# Editing a minibinder against the prolyl-tRNA editing protein ProX

The target is ProX from Pseudomonadota: MHDFIFQTLEEQHISFQNHKHEKVYTVAQSNKIDKGINAQATKNLFVKDKKKNYFLITAVADKAINLKQVAKQIGAKGGSLSFVSADQLLEMMNLTPGSVTPFGLLIAKQKGFDITFYLDQEVYDAQKLGIHPMRNDMTTVLKTADLENLLISKNIRCNFIDL

The starting minibinder is: MREEDLPPYLREAYREFRRAAERILERARREGPRAVPRALREVLNAYWRALALFAGGAKYLLERLYERYMRRIERLRQ

In silico complex, binder last:
């Protein structure tokens, strides 16, 4: 699955760097990796509203997220957001909870699933981000503008949010 | 830092994780040691979802609760 991601980046002539590391299970592990990588560390929330509209939100890793406030900002139906189940995450994006990544949007699109993507404006403003390439023992660093352009080239809109 | 020091929305997320982990542990106790691998995966999944909402020192509060339940479930193998 990660081979598809790297092949796609190469075909689009996108510059990227891969960092192999331990699988991340704890905060201590995550902090050690983040210190070793010169890019904005991120986290990803795969959520749904009451009408089963699906959203992926990529945010600064060390930012406290209030889902009720996010629900208001994005106009979630029913006024609330809840996490998508692990089974449904696997079905829609071929991902497990520890490995959620914007690259999963490419898989969901191929499978015909509709997921609305929101990118934290602060992540975009950092110019480079670190995200998992469909595996939790590796971090791919690339320009945020290149991620945006990749998604646009696959007809996936990149919406921005102030978190 | 203590649970009561969390802002309300994080305190609710922390409590929701605790309730989920407790239900997973109780089910594993009823089902026996063969349930342990699934129970560990379920607690890990619940932990990652809750952790996504947290920042700074609050993450370590959640992590310590997570580690406590992982140890409790692991002991069911014995």
């Amino acid at each position: 699955m990660h081979d598809f991601i790297f092949q796609t980046l190469e075909e689009q002539h996108i510059s990227f760097q891969n960092h192999k590391h331990e699988k991340v299970y704890t905060v201590a592990q995550s902090n050690k990796i983040d210190k070793g990588i010169n890019a904005q560390a991120t986290k990803n929330l795969f959520v749904k509203d009451k009408k089963k509209n699906y959203f992926l939100i990529t945010a600064v890793a060390d930012k406290a997220i209030n889902l009720k406030q996010v629900a208001k900002q994005i106009g979630a139906k029913g006024g609330s957001l809840s996490f998508v189940s692990a089974d449904q995450l696997l079905e829609m994006m071929n991902l497990t909870p520890g490995s959620v990544t914007p690259f999963g949007l490419l898989i969901a699109k191929q499978k015909g699933f509709d997921i609305t993507f929101y990118l934290d404006q602060e992540v975009y403003d950092a110019q480079k981000l670190g995200i998992h390439p469909m595996r939790n023992d590796m971090t791919t660093v690339l320009k945020t503008a290149d991620l945006e352009n990749l998604l646009i080239s696959k007809n996936i809109r990149c919406n921005f949010i102030d978190l | 830092m203590r649970e009561e020091d969390l802002p309300p929305y994080l305190r609710e997320a922390y409590r929701e994780f605790r309730r989920a982990a407790e239900r997973i542990l109780e089910r594993a106790r009823r089902e026996g040691p063969r349930a342990v691998p699934r129970a560990l995966r379920e607690v890990l999944n619940a932990y990652w979802r809750a952790l996504a909402l947290f920042a700074g020192g609050a993450k370590y509060l959640l992590e310590r609760l997570y580690e406590r339940y992982m140890r409790r479930i692991e002991r069911l193998r014995q």

All structures and effects of edits described here are computed predictions, not measurements.

## 1. N45L+R49K

Q: What does N45L+R49K do to the starting design, our first parent?

A: It is predicted to weaken binding sharply. In the parent's second helix, Asn45 touches target Pro97, while Arg49 lies against target Phe83 and Ser85 and hydrogen-bonds to the Val84 backbone. Lysine keeps the charge but may not reproduce those interactions. The mutant has no reliable pose to check this against.

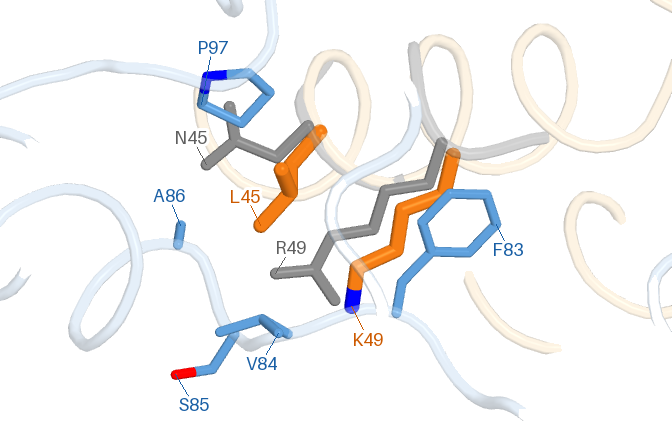
N45L+R49K laid onto the parent's pose near target Phe83 and Pro97, with old side chains gray, new ones orange and target residues blue. Only one of the repeated predictions is pictured each time, with dashes for its possible hydrogen bonds; the description keeps to bonds found in a majority of the models.

## 2. L53Q+K59S

Q: How does L53Q+K59S fare?

A: It underperforms badly in silico. Binder Leu53, at the end of helix 2, nestles against target Ile65, Leu67 and Phe83. Polar glutamine keeps the backbone hydrogen bond to Ile65, but its side chain meets only Leu67. In helix 3, Ser59 gives up lysine's salt bridge to target Asp62. Either loss could matter.

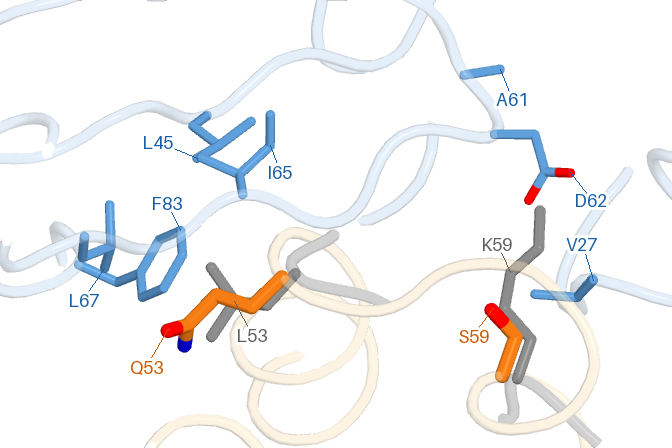
L53Q+K59S with target Asp62, Ile65, Leu67 and Phe83.

## 3. R49M+A52L

Q: What about R49M+A52L?

A: The complex is predicted to be strongly destabilized, with no dependable pose. The parent's Ala52, in helix 2, sits against target Leu45 and Phe83, its backbone hydrogen-bonded to Lys43. A branched leucine might crowd that spot, but its effect cannot be separated from replacing binder Arg49.

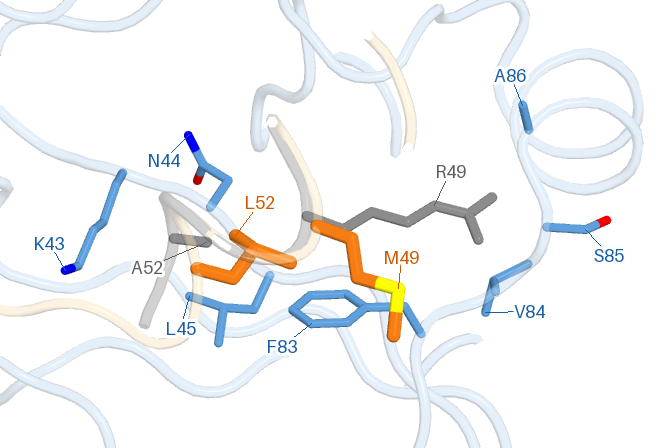
R49M+A52L laid onto the parent's pose beside target Lys43, Leu45 and Phe83.

## 4. Y9W+L53E

Q: Where does Y9W+L53E lead?

A: To much weaker predicted binding. The binder adopts a different pose, and neither new residue holds a steady contact. Tyr9, in helix 1, had rested on target Ile65 and Asn66. Glu53 would bring a charge into leucine's hydrophobic site, a plausible cost, though the larger Trp9 may contribute.

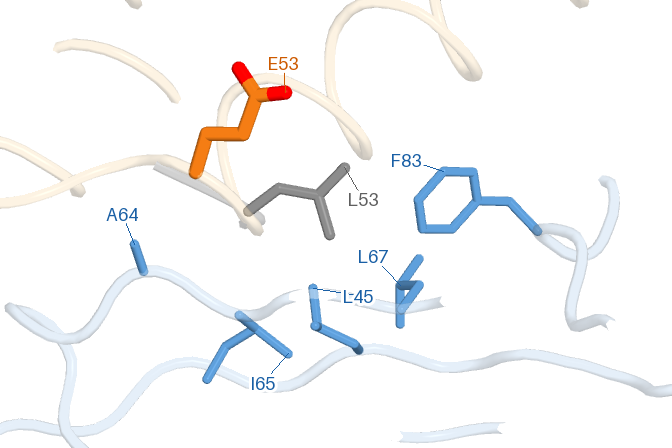
L53E with target Leu45, Ile65, Leu67 and Phe83.

## 5. R49S+K59V

Q: What happens with R49S+K59V?

A: This mutant falls far below the parent in silico. Both edits shorten long, positively charged side chains. Serine probably cannot span target Phe83 and Ser85, and valine cannot form a salt bridge with target Asp62. No trustworthy pose emerges, so this reasoning rests on the parent's contacts.

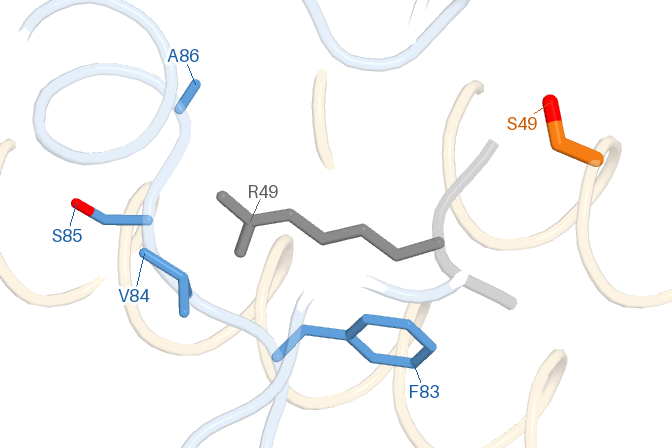
R49S laid onto the parent's pose near target Phe83, Val84 and Ser85.

## 6. A52K+F54S

Q: How does the model respond to A52K+F54S?

A: It predicts a large loss of binding strength and finds no convincing pose. Binder Ala52 and Phe54, in the loop after helix 2, both hydrogen-bond to target Lys43 through their backbones. Lys52 might be repelled by that lysine, or removing the Phe54 ring might loosen the loop.

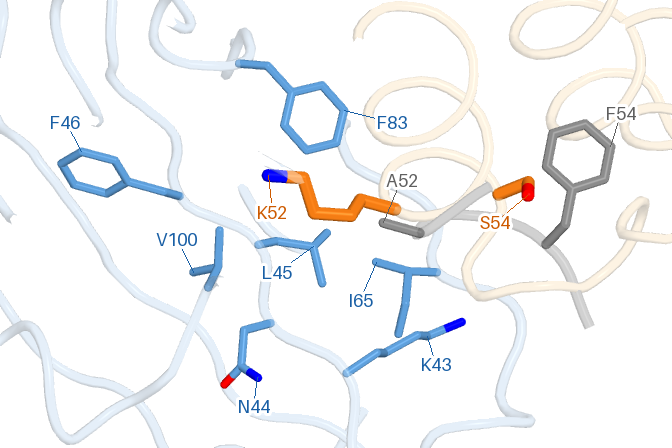
A52K+F54S laid onto the parent's pose around target Lys43, Leu45 and Phe83.

## 7. N45D+Y60M

Q: What is the effect of N45D+Y60M?

A: It is predicted to strengthen binding, and this mutant becomes the parent. Binder Asp45 keeps asparagine's contact with target Pro97 and adds Ala86. In helix 3, Met60 still touches target Val27 but lacks tyrosine's hydrogen bond to target Asn31, which now bonds with binder Lys59. The gain could come from either edit or both.

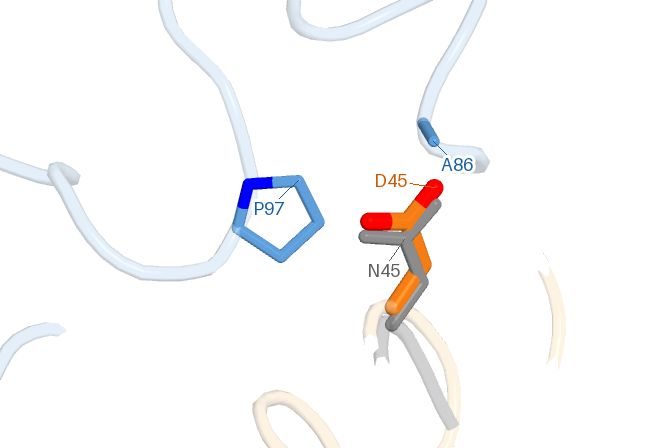
N45D beside target Ala86 and Pro97.

## 8. A55P+E63P

Q: With Asp45 and Met60 in place, what does A55P+E63P do?

A: It is expected to destabilize the complex severely. In the binder's loop, Pro55 keeps alanine's contacts with target Lys63 and Ala64 but loses Asp62. Binder Glu63 had touched target Thr26 and Val27, whereas Pro63 makes no lasting contact. Proline may distort helix 3, since binder Lys59 also loses its polar partners and Met60 leaves Val27.

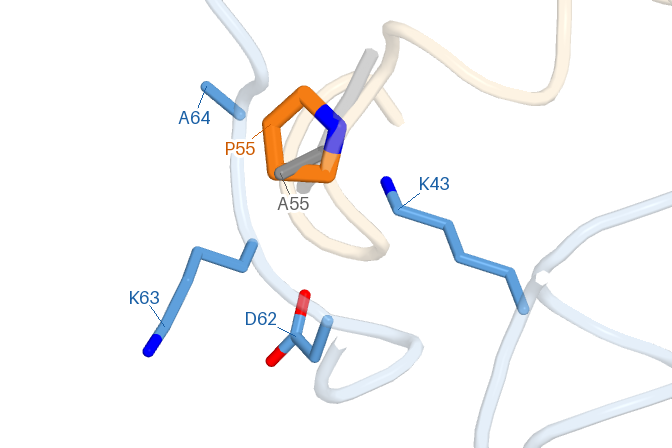
A55P next to target Asp62, Lys63 and Ala64.

## 9. L53G+M60I

Q: How does L53G+M60I compare with the parent?

A: It underperforms in silico. Binder Gly53 retains the backbone hydrogen bond to target Ile65, but has no side chain to cover Ile65, Leu67 and Phe83. Ile60 touches target Val27 as methionine did, so the vacated hydrophobic site is the likelier cause.

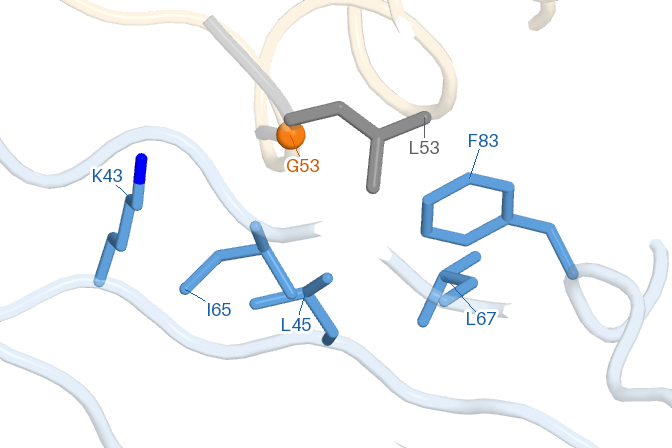
L53G with target Ile65, Leu67 and Phe83.

## 10. A52F+L53F

Q: What comes of A52F+L53F?

A: Predicted binding weakens greatly. Binder Phe53 keeps leucine's partners, and Phe52 leaves target Phe83 while spreading over Lys43, Asn44, Leu45 and Ile65. Elsewhere, binder Tyr9, Asp45 and Trp48 lose target Ala64, Ala86 and Pro97, respectively. The adjacent rings may nudge the binder out of its seat.

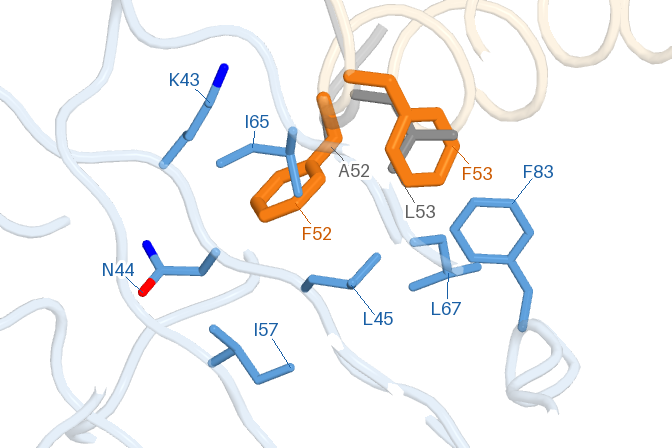
A52F+L53F among target Lys43, Asn44, Leu45, Ile65 and Phe83.

## 11. Y9Q+A52F

Q: And Y9Q+A52F?

A: The mutant trails the parent by a wide margin in silico. Binder Gln9 gains a hydrogen bond to target Asn66 but drops tyrosine's contacts with Ala64 and Ile65. Phe52 again leaves target Phe83, and binder Asp45 again loses target Ala86. The repeat suggests a rigid ring fits poorly at 52, though neither mutant tests it alone.

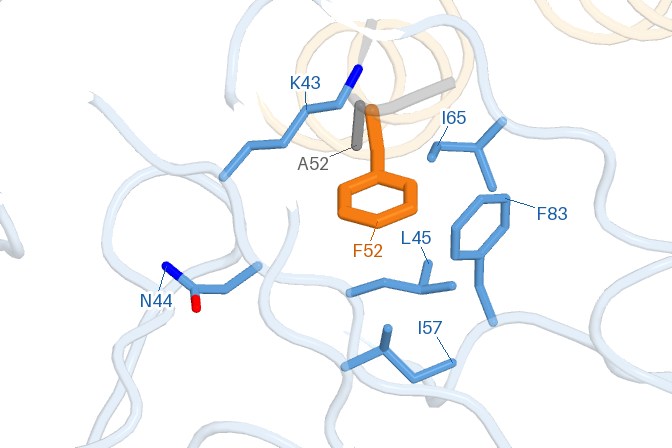
A52F near target Lys43, Asn44, Leu45 and Phe83.

## 12. R49Q+A55I

Q: What does R49Q+A55I change?

A: It is predicted to destabilize the complex substantially. Both residues keep their partners: target Phe83 for Gln49, and target Asp62, Lys63 and Ala64 for Ile55. However, binder Leu53 loses its backbone hydrogen bond to target Ile65, and binder Tyr9 slips off Ala64 and Ile65. The bulkier isoleucine may prop this region open.

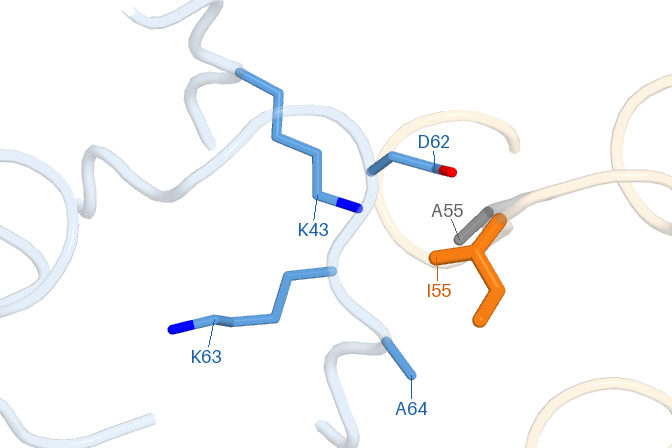
A55I against target Asp62, Lys63 and Ala64.

## 13. L53N+F54Y

Q: How does L53N+F54Y turn out?

A: Binding is predicted to be far weaker. Both binder residues keep their backbone hydrogen bonds, Asn53 to target Ile65 and Tyr54 to target Lys43. But the short, polar asparagine makes none of leucine's hydrophobic contacts, which seems a likelier explanation than the added hydroxyl at 54.

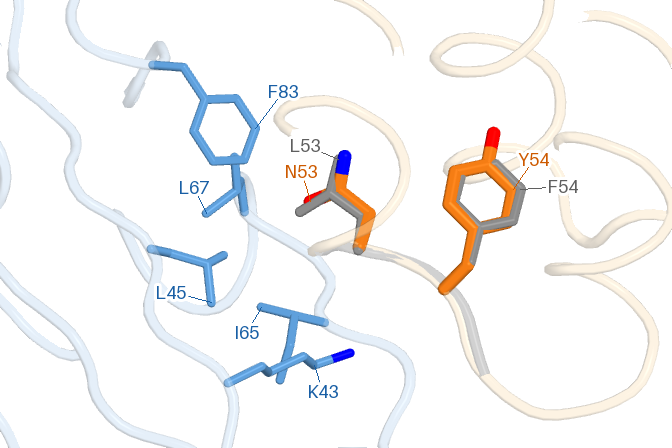
L53N+F54Y with target Lys43, Ile65, Leu67 and Phe83.

## 14. R49M+A50Y

Q: What follows from R49M+A50Y?

A: The mutant outperforms the parent in silico, and both edits are carried forward. In this parent, Arg49 touches only target Phe83. Flexible, nonpolar Met49 extends across Phe83, Ser85, Ala86 and Pro97. Tyr50 also meets Phe83, where alanine had no steady contact, and binder Leu53 gains target Leu45. Fuller hydrophobic coverage probably helps. R49M also appeared in mutant 3, so that result may reflect A52L or the earlier parent.

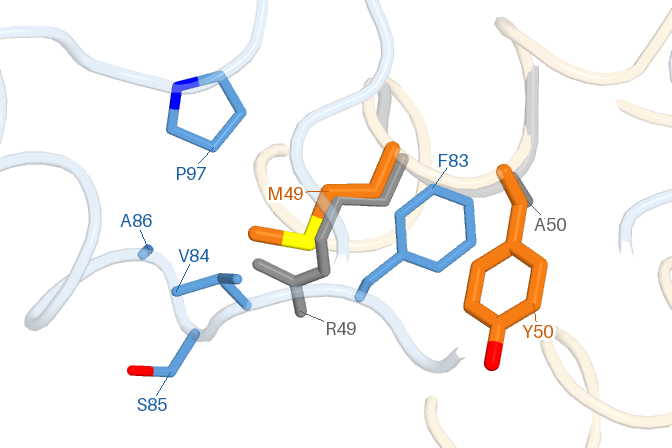
R49M+A50Y around target Phe83, Ser85, Ala86 and Pro97.

## 15. A52M+K59R

Q: Starting from this new parent, what does A52M+K59R do?

A: Predicted binding is essentially unchanged, and the parent stays. Binder Arg59 preserves lysine's contact with target Val27, hydrogen bond to Asn31 and salt bridge to Asp62. Met52 keeps alanine's interactions and also leans on target Lys43. Position 52 therefore seems able to hold a larger side chain, perhaps if it is flexible and uncharged.

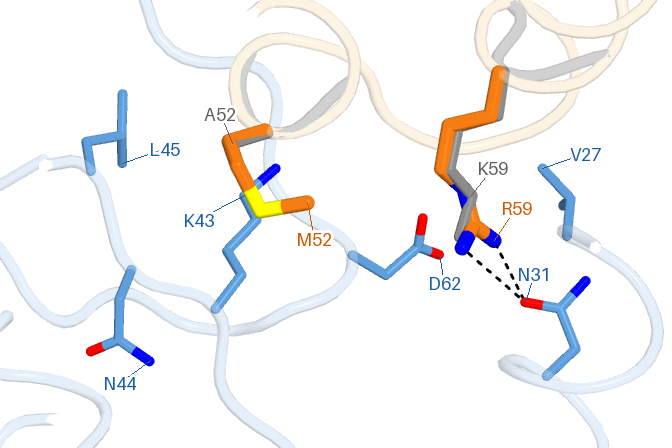
A52M+K59R with target Val27, Asn31, Lys43, Leu45 and Asp62.

## 16. D45E+A52R

Q: What is the result of D45E+A52R?

A: The complex is predicted to be less stable. Binder Glu45 keeps target Ala86 and Pro97, while Arg52 touches the same target residues as Met52 did, Lys43 and Leu45. A positive charge beside Lys43 may be unfavorable, and binder Leu53 loses target Leu45. The longer acid at 45 could also play a part.

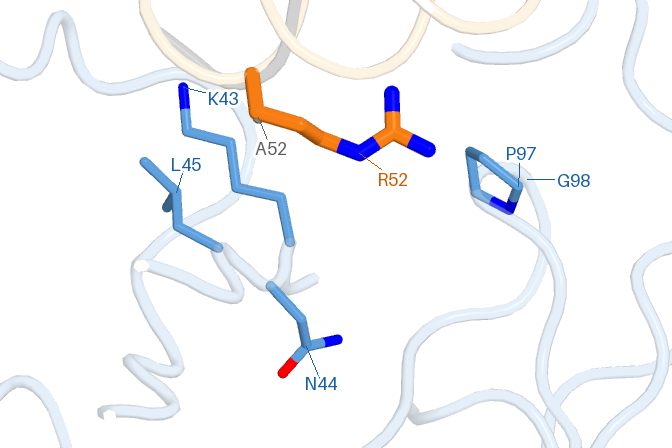
A52R near target Lys43, Asn44 and Leu45.

## 17. A52L+L53R

Q: How about A52L+L53R?

A: It is predicted to weaken binding considerably. Binder Leu52 adds contacts with target Lys43 and Phe83, but Arg53 loses side-chain contact with target Leu45 and Ile65 and brings charge to a hydrophobic patch. Binder Asp45 also leaves target Ala86 and Pro97, and Trp48 leaves target Val24, suggesting that helix 2 shifts.

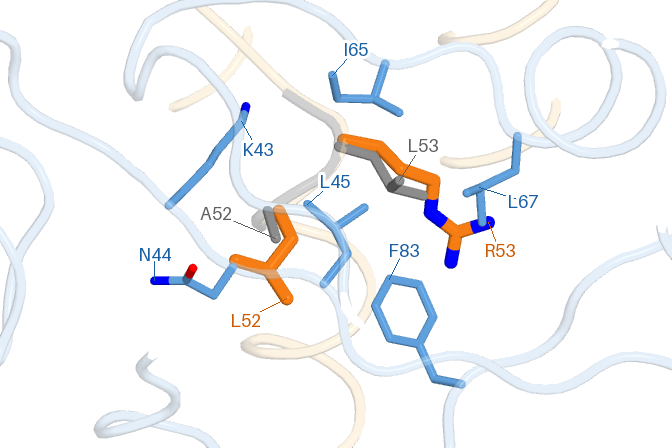
A52L+L53R among target Lys43, Leu45, Ile65, Leu67 and Phe83.

## 18. M49I+K59I

Q: What does M49I+K59I bring?

A: A steep drop in predicted binding, with no credible pose. Isoleucine branches close to the backbone and may not match Met49's reach from target Phe83 to Pro97. At binder position 59, it cannot supply lysine's polar bonds to target Asn31 and Asp62.

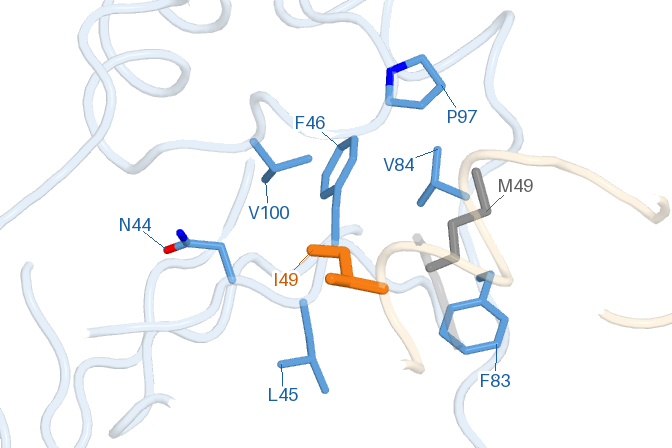
M49I laid onto the parent's pose near target Phe83, Val84 and Pro97.

## What the predictions favor

The best design is mutant 14, which carries N45D+R49M+A50Y+Y60M, far outperforms the start in silico and has a confidently predicted interface.

Its sequence is: MREEDLPPYLREAYREFRRAAERILERARREGPRAVPRALREVLDAYWMYLALFAGGAKMLLERLYERYMRRIERLRQ

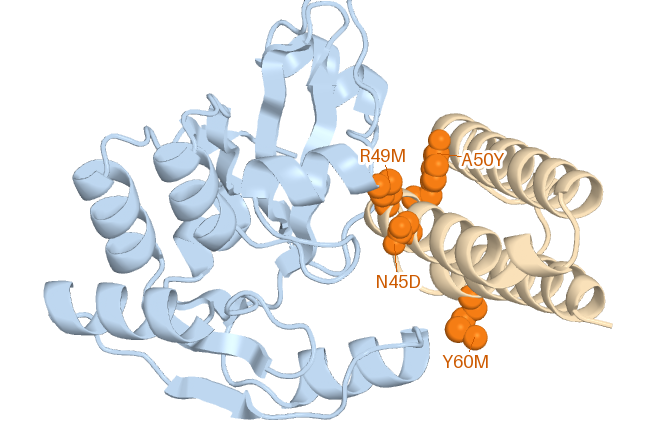
The final complex, with the target pale blue, the binder pale orange and side chains that differ from the start as orange spheres.

Edits came in pairs, so preferences at single positions are inferences. The predictions favor a hydrophobic face on binder helix 2. Leu53 covers target Leu45, Ile65, Leu67 and Phe83, and every mutant replacing it underperforms in silico. Met49 and Tyr50 add nonpolar surface around Phe83, while Asp45 meets target Ala86 and Pro97. Binder Trp48, never edited, rests on target Val24, Pro97 and Gly98.

The binder's backbone from Ala52 to Gly56 hydrogen-bonds to target Lys43, Asp62 and Ile65. Alanine is the favored choice at 52 and 55, with methionine apparently tolerated at 52. Nearby, the ring of binder Tyr9 covers target Ala64, Ile65 and Asn66.

In helix 3, the predictions favor a long, positive side chain at 59, lysine or arginine, to reach target Asn31 and Asp62, with binder Met60 and Glu63 against target Val27.

They argue against polar or charged residues at 53, aromatic, branched or positive ones at 52, and short neutral ones at 59. Proline at 55 and 63 and isoleucine at 55 also look risky. Extra contacts at an edited position offer little when the rest of the modelled interface loosens.